Mutating a minibinder against the ATP synthase epsilon chain

The binder covered a patch of beta strands and adjoining loops on the ATP synthase epsilon chain from Hyphomicrobiales, a largely hydrophobic surface bordered by charged side chains. All structures and binding effects here were computed, and only experiments could confirm them.

Target sequence (possibly one domain of the protein): MADTFTFELVSPEKLMLSGAAEIVTVPAVEGDMGVLSNHAPVMTSLRPGLVSVKMADGDETEYFVKGGFADITPDAVTVLAEFAIPRGELTSEMMAGQRKAAEEAMNAEKDENRKADHQSYLDQLTHFEETHL

Starting binder, 89 residues: DDDFFHFDPEGKKHLERILGRPPTKEDLRKARKLFLDYAEKDGNEIFLSLYEKFKGSPQRLFFLIRWIANYLKREYPEVYDDLVKELKQ

Predicted complex (target, then binder):
């Protein structure tokens, strides 16, 4: 029997998912990160991408998350997302809106280093859209 | 103290840009109070629950504040601007 840990995915507006999980994969900035029970403590930022979770009851779900952080401890994983939606509910129109907002932020940015960060983020959104929608 | 933010270099850069100077732990304490006060007035139960969970870890609190601040900047920019203005005072 696989060990479990507490998993929570939250946005400022809603608790998206909570329960016992066997494995979670998060889109950490340095690459996808698979988390099992007793993982060493880690706090990491997330790229726009999919959080995949296998719950202890056998349910497997995926959420698109954007603007997120993961707090990982041996017995719990908490994902904070500025935007989160089940993958099956994500549409091209929603992604176009997210991409438009990122473009507007980039165009308003006056610092060239920060503008490059915005461009990289925009490229990540575009890549996700091209490969998953 | 001067290396407190090394765990999140990107967040440190962002806060430094807002302040116009290197951030300190006192800046984090002020931000915590401002965003907590906002969340209590707004009745944001999700933020309040996470605050109780994370309040024993200044690092987790910094991530939590970044998270709500980024959300407010996008969705409620007038609120964000007011809180940032108070942070800079």

The binder met this patch mainly through its fourth and fifth helices. Each round mutated the best design so far, the parent sequence, and was judged against it.

Round 1 introduced K13H/R60L/L64M. Binder Arg60 had formed a salt bridge with target Asp71 and rested on Met43, while Lys13 and Leu64 only grazed the target. The modelled interface deteriorated sharply, with no reliable binding pose. Leucine cannot pair with aspartate, which may have contributed.

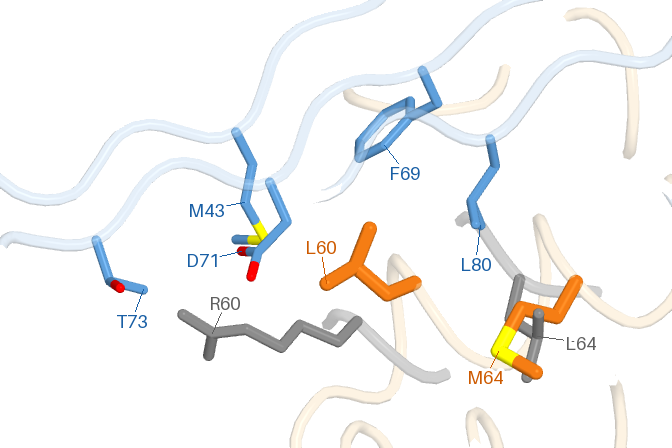
R60L and L64M near target Met43, Asp71 and Leu80, with old side chains gray, new ones orange and target residues blue. The close-ups each come from a single predicted structure, whose polar contacts are dashed; only those that persist from model to model count as bonds in the text.

Round 2 tested F7N/R60K/F63M/R66V. Binder Phe7 had no stable contact, Arg60 paired with target Asp71, Phe63 lay on Met43 and Phe69, and Arg66 on Phe69. The modelled interface improved, and this became the parent sequence. Lysine kept the salt bridge, methionine and valine kept the packing, and binder Phe54 and Trp67 gained contacts with target Leu80. Smaller side chains may have let the helices settle closer.

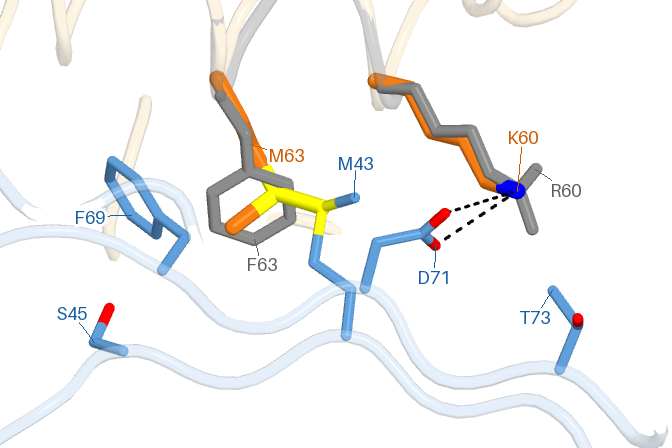
R60K and F63M beside target Met43, Phe69 and Asp71.

In round 3, N44F/I46W/K53V replaced an asparagine hydrogen-bonded to the target's Pro12 backbone, an isoleucine against Glu13 and Lys14, and a lysine bound to Glu8 and Thr78. The modelled interface deteriorated badly and no dependable pose emerged. Lost polar bonds and added bulk were both plausible causes.

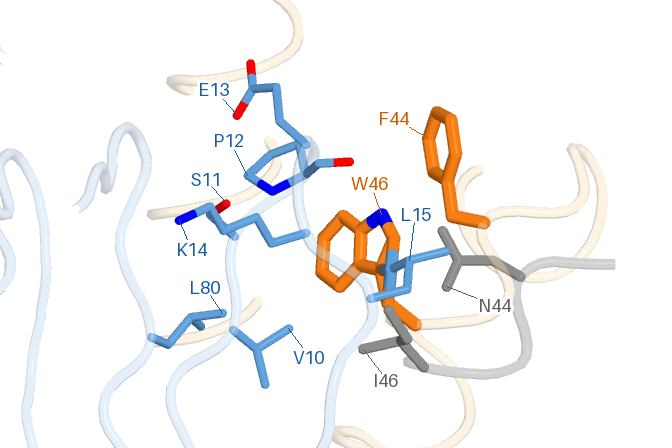
I46W and N44F by target residues Val10 to Leu15.

Round 4 made D8F/I46V. Binder Asp8 had no lasting contact, and Ile46 lay against target Glu13 and Lys14. The modelled interface improved, so both mutations were carried forward. Phe8 reached target Met43 and Phe69, Val46 sat against Val10, Pro12 and Lys14, and binder Phe47 joined it on Pro12. The added hydrophobic packing apparently outweighed lost hydrogen bonds to target Thr78 and Glu13.

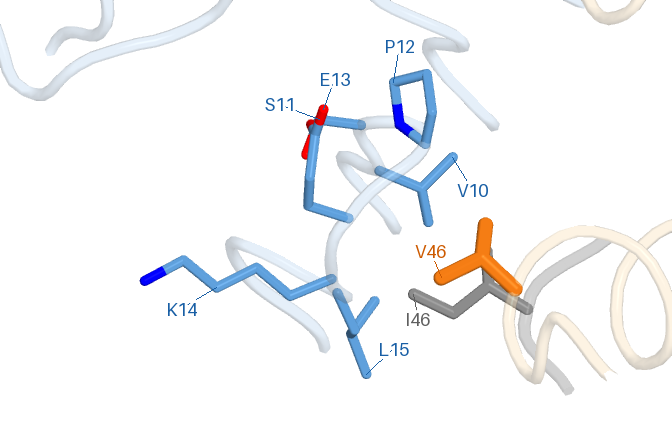
I46V beside target Val10, Pro12 and Lys14.

Round 5 brought N44L/Q59E/K60E/R74N. Binder Asn44 had bonded to the target's Pro12 backbone, Gln59 brushed Met43, and Lys60 and Arg74 formed salt bridges with Asp71 and Glu82. Here the modelled interface deteriorated. Leu44 lost the backbone bond and Glu60 put negative charge beside target Asp71, both likely costs, although Asn74 still hydrogen-bonded to Glu82.

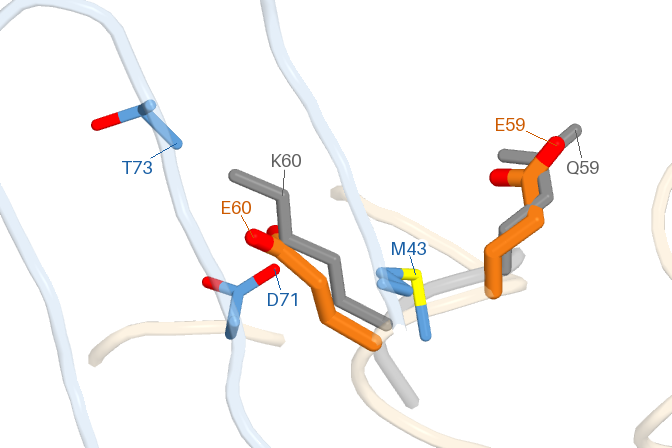
K60E and Q59E near target Asp71 and Met43.

Round 6 tried F4V/H6K/R74P. Of the binder residues replaced, only Arg74 had steadily engaged the target, through a salt bridge and a backbone hydrogen bond with Glu82. The modelled interface improved, giving a new parent sequence. None of the new residues held a stable contact, so contacts did not explain the gain, but that salt bridge appeared dispensable.

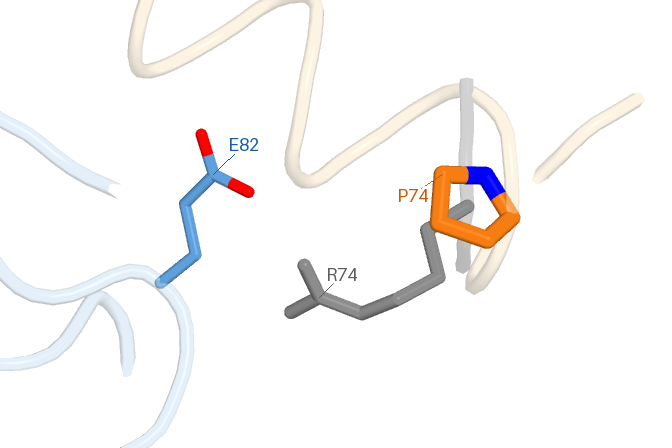
R74P near target Glu82.

K13Y/V46S followed in round 7. Binder Lys13 had skimmed target Asp117, and Val46 nestled against Val10, Pro12 and Lys14. The modelled interface deteriorated. Tyr13 remained peripheral, while Ser46 only brushed target Val10 and Leu15, suggesting that serine was too small and polar for the site.

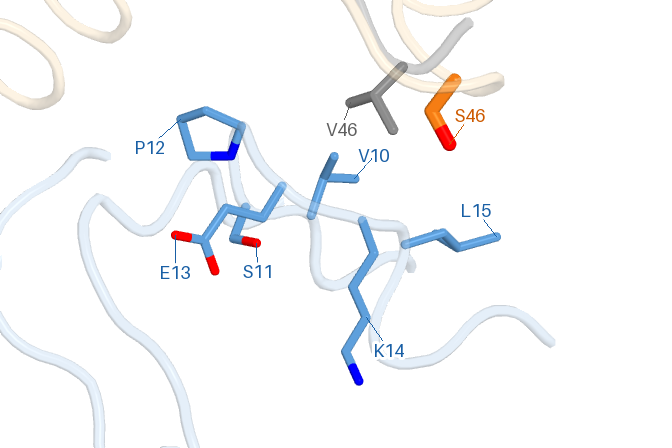
V46S near target Val10, Pro12 and Leu15.

Round 8 combined D3E/Q59D/K73E. Binder Gln59 had rested on target Met43, and the other two had no steady partner. The modelled interface was essentially unchanged, and the parent sequence stayed. Asp59 still lay on Met43 and the glutamates made no stable contact, so these positions seemed to tolerate negative charge.

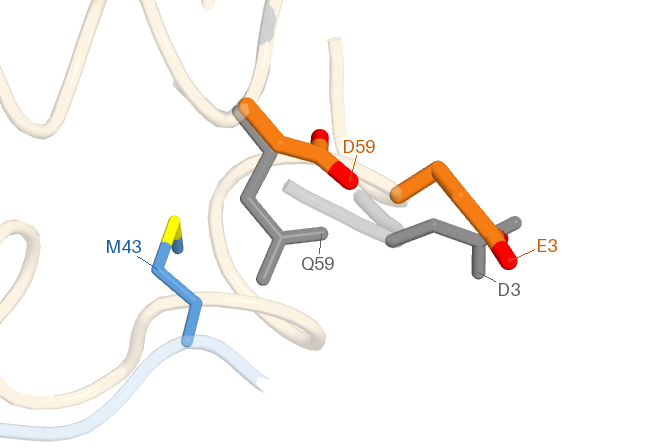
Q59D and D3E, with target Met43 drawn.

Round 9 applied V46Y/F54A/Q59W. Binder Val46 had touched the target around Pro12, Phe54 covered Asp71, Thr78 and Leu80, and Gln59 met Met43. A severe deterioration of the modelled interface left no trustworthy pose. Alanine probably uncovered the strands, while the new rings may have crowded their sites.

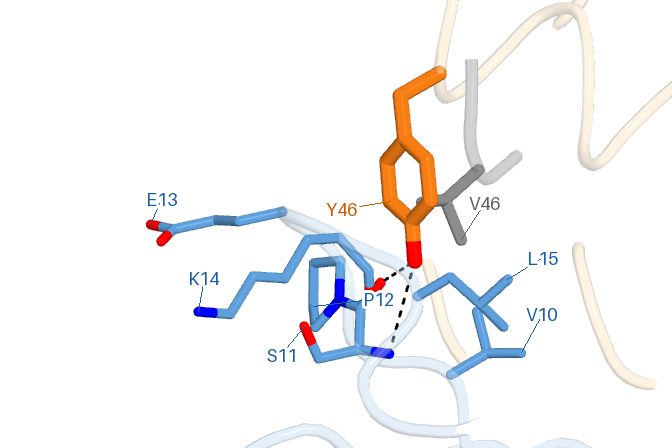
V46Y beside target residues Val10 to Leu15.

Round 10 introduced R17K/F47Q/W67E. Binder Arg17 had leaned on target Arg114, and Phe47 on Pro12. Trp67 spanned Val10, Ser11, Pro12, Phe69, Leu80 and Ala81, hydrogen-bonding to the backbone of the last two. The modelled interface deteriorated greatly. Lys17 lost its contact and Gln47 bonded to the target's Pro12 backbone, while Glu67 met Gly68 and Phe69 with its charge near Glu82. Trading a broad ring for a repelled carboxylate was probably the main cost.

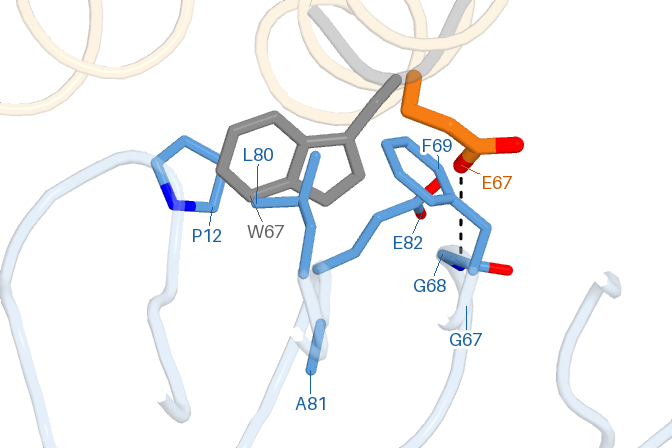
W67E among target Gly68, Phe69, Leu80 and Glu82.

In round 11, V46F/L50V/Q59W altered the valine by target Pro12, a leucine on Val10 and Leu80, and the glutamine on Met43. The modelled interface deteriorated so far that no convincing pose remained. Crowding at binder position 46 or 59, or shorter reach at 50, could have been responsible.

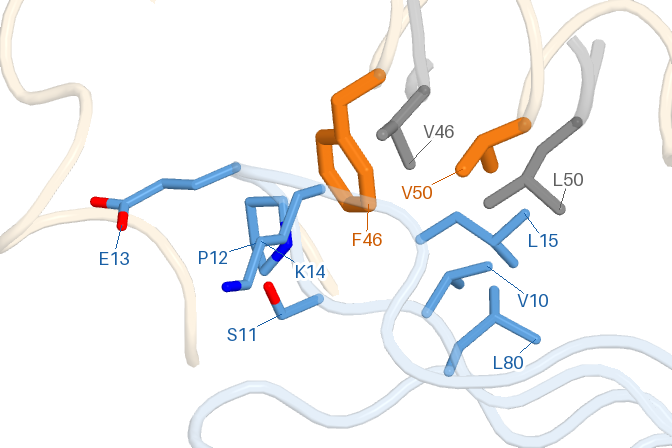
V46F and L50V, laid onto the parent's pose, near target Val10, Pro12 and Leu80.

Round 12 tested V46L/L64Y. Binder Val46 had contacted target Val10, Pro12 and Lys14, while Leu64 scarcely reached Leu80. The modelled interface deteriorated steeply. Leu46 exchanged Pro12 for Glu13, and binder Asn44 lost its backbone bond. Tyr64 reached target Leu80, but binder Met63 lost its packing there and Trp67 its hydrogen bond, as though the added bulk had displaced them.

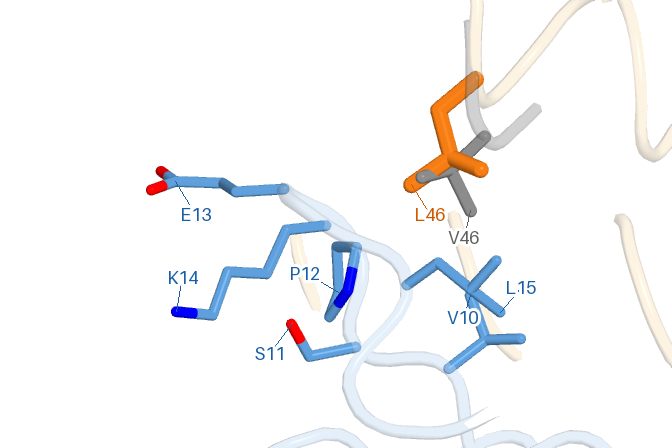
V46L beside target Val10, Pro12, Glu13 and Lys14.

Round 13 made R17S/V46I/K60H/V66H, at binder residues that had touched target Arg114, the Pro12 region, Asp71 and Phe69 respectively. The modelled interface deteriorated. Ser17 hardly reached Arg114, Ile46 added Leu15, His60 offered Asp71 a hydrogen bond instead of a salt bridge, and His66 stayed on Phe69. Weaker charge pairing may have mattered, as may the withdrawal of binder Phe54 and Met63 from target Leu80.

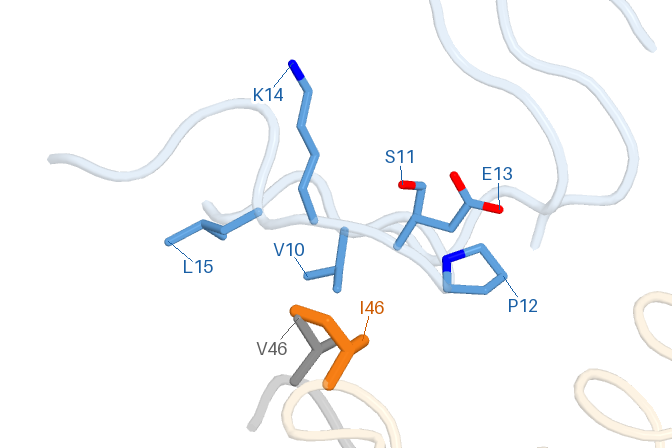
V46I near target Val10, Pro12, Lys14 and Leu15.

Round 14 tried R17K/F54M/W67F. Binder Arg17 had touched target Arg114, Phe54 covered Asp71, Thr78 and Leu80, and Trp67 bridged the Pro12 and Leu80 regions. The modelled interface deteriorated heavily and the binder shifted. Lys17 had no steady partner, and Met54 retained only Leu80. Phe67 still packed widely but lacks the indole NH, and losing the backbone hydrogen bonds probably loosened the pose.

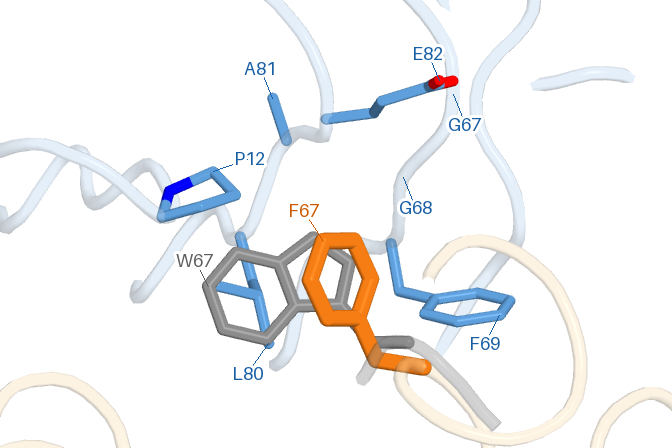
W67F among target Pro12, Phe69, Leu80 and Ala81.

V46E/M63F/W67Y came in round 15. Binder Val46 had adjoined target Pro12, Met63 lay across Met43, Phe69, Asp71 and Leu80, and Trp67 bonded to the Leu80 and Ala81 backbone. The modelled interface deteriorated drastically, without a credible pose. The starting design had accommodated Phe63, so suspicion fell more on the charge at 46 and the missing tryptophan.

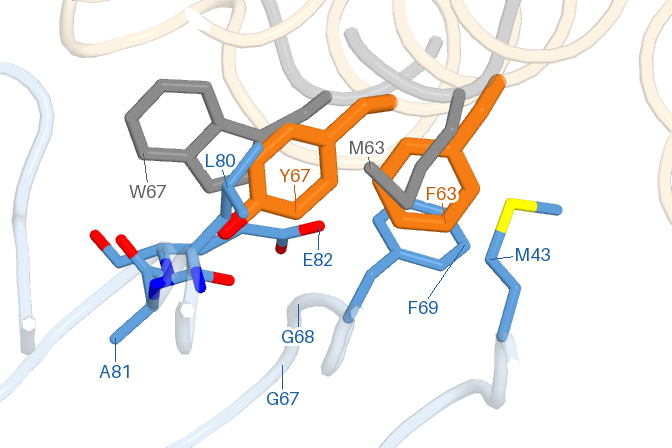
W67Y and M63F, laid onto the parent's pose, near target Met43, Phe69 and Leu80.

Round 16 combined L50Y/M63V/Y71I. Binder Leu50 had rested on target Val10 and Leu80, Met63 stretched from Met43 to Leu80, and Tyr71 lay on Pro12. The result was a deterioration of the modelled interface. Tyr50 gained a hydrogen bond to target Glu8 and Ile71 added Glu82, but neither Tyr50 nor Val63 touched Leu80. Binder residues 44, 46 and 47 also let go of Pro12, and these losses probably outweighed the gains.

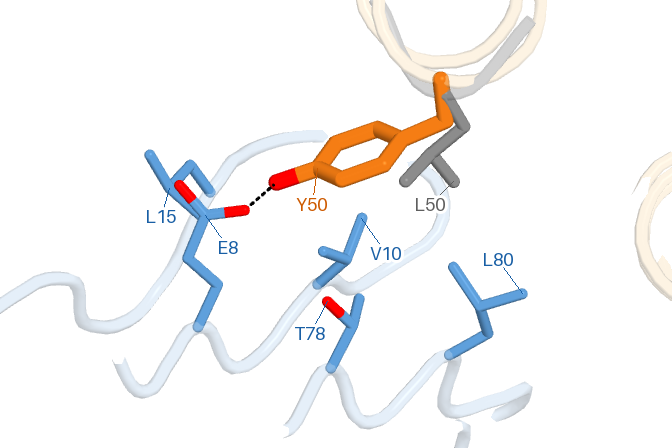
L50Y beside target Glu8, Val10, Thr78 and Leu80.

Round 17 applied F47H/L64I to the binder's phenylalanine on target Pro12 and its leucine at the fringe of Leu80. The modelled interface deteriorated substantially. His47 hydrogen-bonded to the Pro12 backbone, while binder Asn44 lost that bond. Ile64 reached target Phe69 and Leu80, but binder Phe54 left Leu80. The new contacts seemed to come at the expense of established ones.

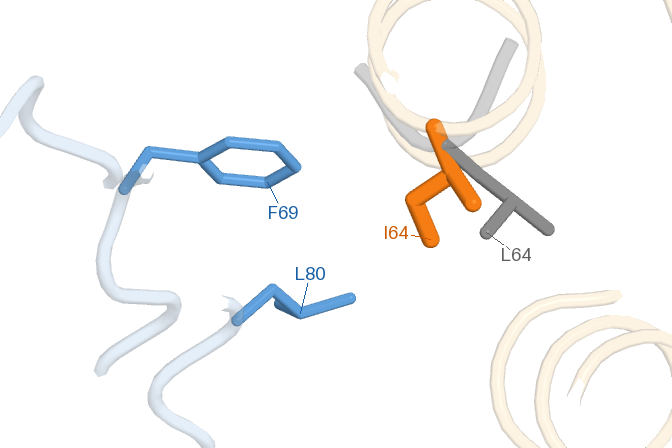
L64I near target Phe69 and Leu80.

Round 18 introduced V46M/F54N/W67L, replacing the valine by target Pro12, the phenylalanine over Thr78 and Leu80, and the tryptophan bonded to the Leu80 and Ala81 backbone. The modelled interface deteriorated severely, and no pose could be assigned with confidence. Removing both aromatic rings probably stripped away too much packing.

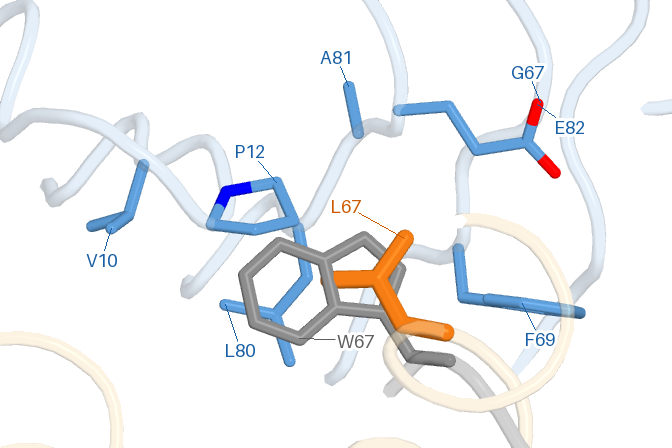
W67L among target Val10, Pro12, Phe69 and Leu80.

The best design was the parent sequence from round 6, carrying F4V/H6K/F7N/D8F/I46V/R60K/F63M/R66V/R74P. Its interface was confidently modelled and predicted to be far better than the starting one.

Final binder: DDDVFKNFPEGKKHLERILGRPPTKEDLRKARKLFLDYAEKDGNEVFLSLYEKFKGSPQKLFMLIVWIANYLKPEYPEVYDDLVKELKQ

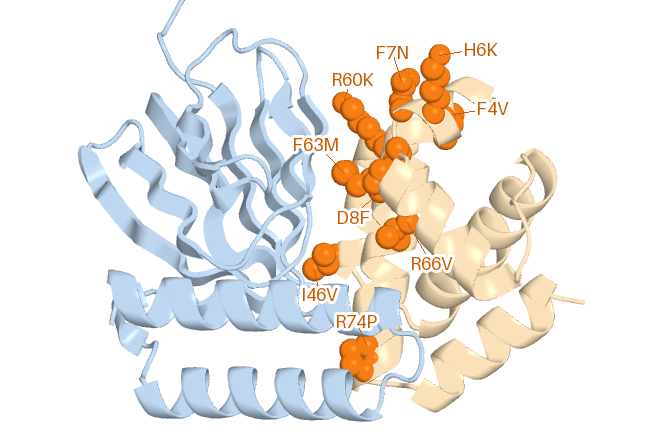
The final complex, with the target pale blue, the binder pale orange and side chains that differ from the start as orange spheres.

Because mutations always came in groups, preferences at single positions remained inferences. The predictions favored hydrophobic coverage of target Val10, Pro12, Met43, Phe69 and Leu80. On the binder, this meant tryptophan at 67 for broad packing and backbone hydrogen bonds, compact valine at 46, leucine at 50, flexible methionine at 63, and phenylalanine at 8, 47 and 54. Around that core, they favored Asn44 bonding to the target's Pro12 backbone, Lys53 pairing with Glu8, and a positive residue at 60 facing Asp71.

The predictions disfavored replacing binder Trp67 or Phe54, placing bulky or polar side chains at 46, changing Leu64, and bringing negative charge toward target Asp71 or Glu82. Binder positions 3, 59 and 73 accepted acidic residues, though both designs with tryptophan at 59 fared poorly. New contacts tended to accompany improvement only when the packing on target Pro12 and Leu80 was preserved.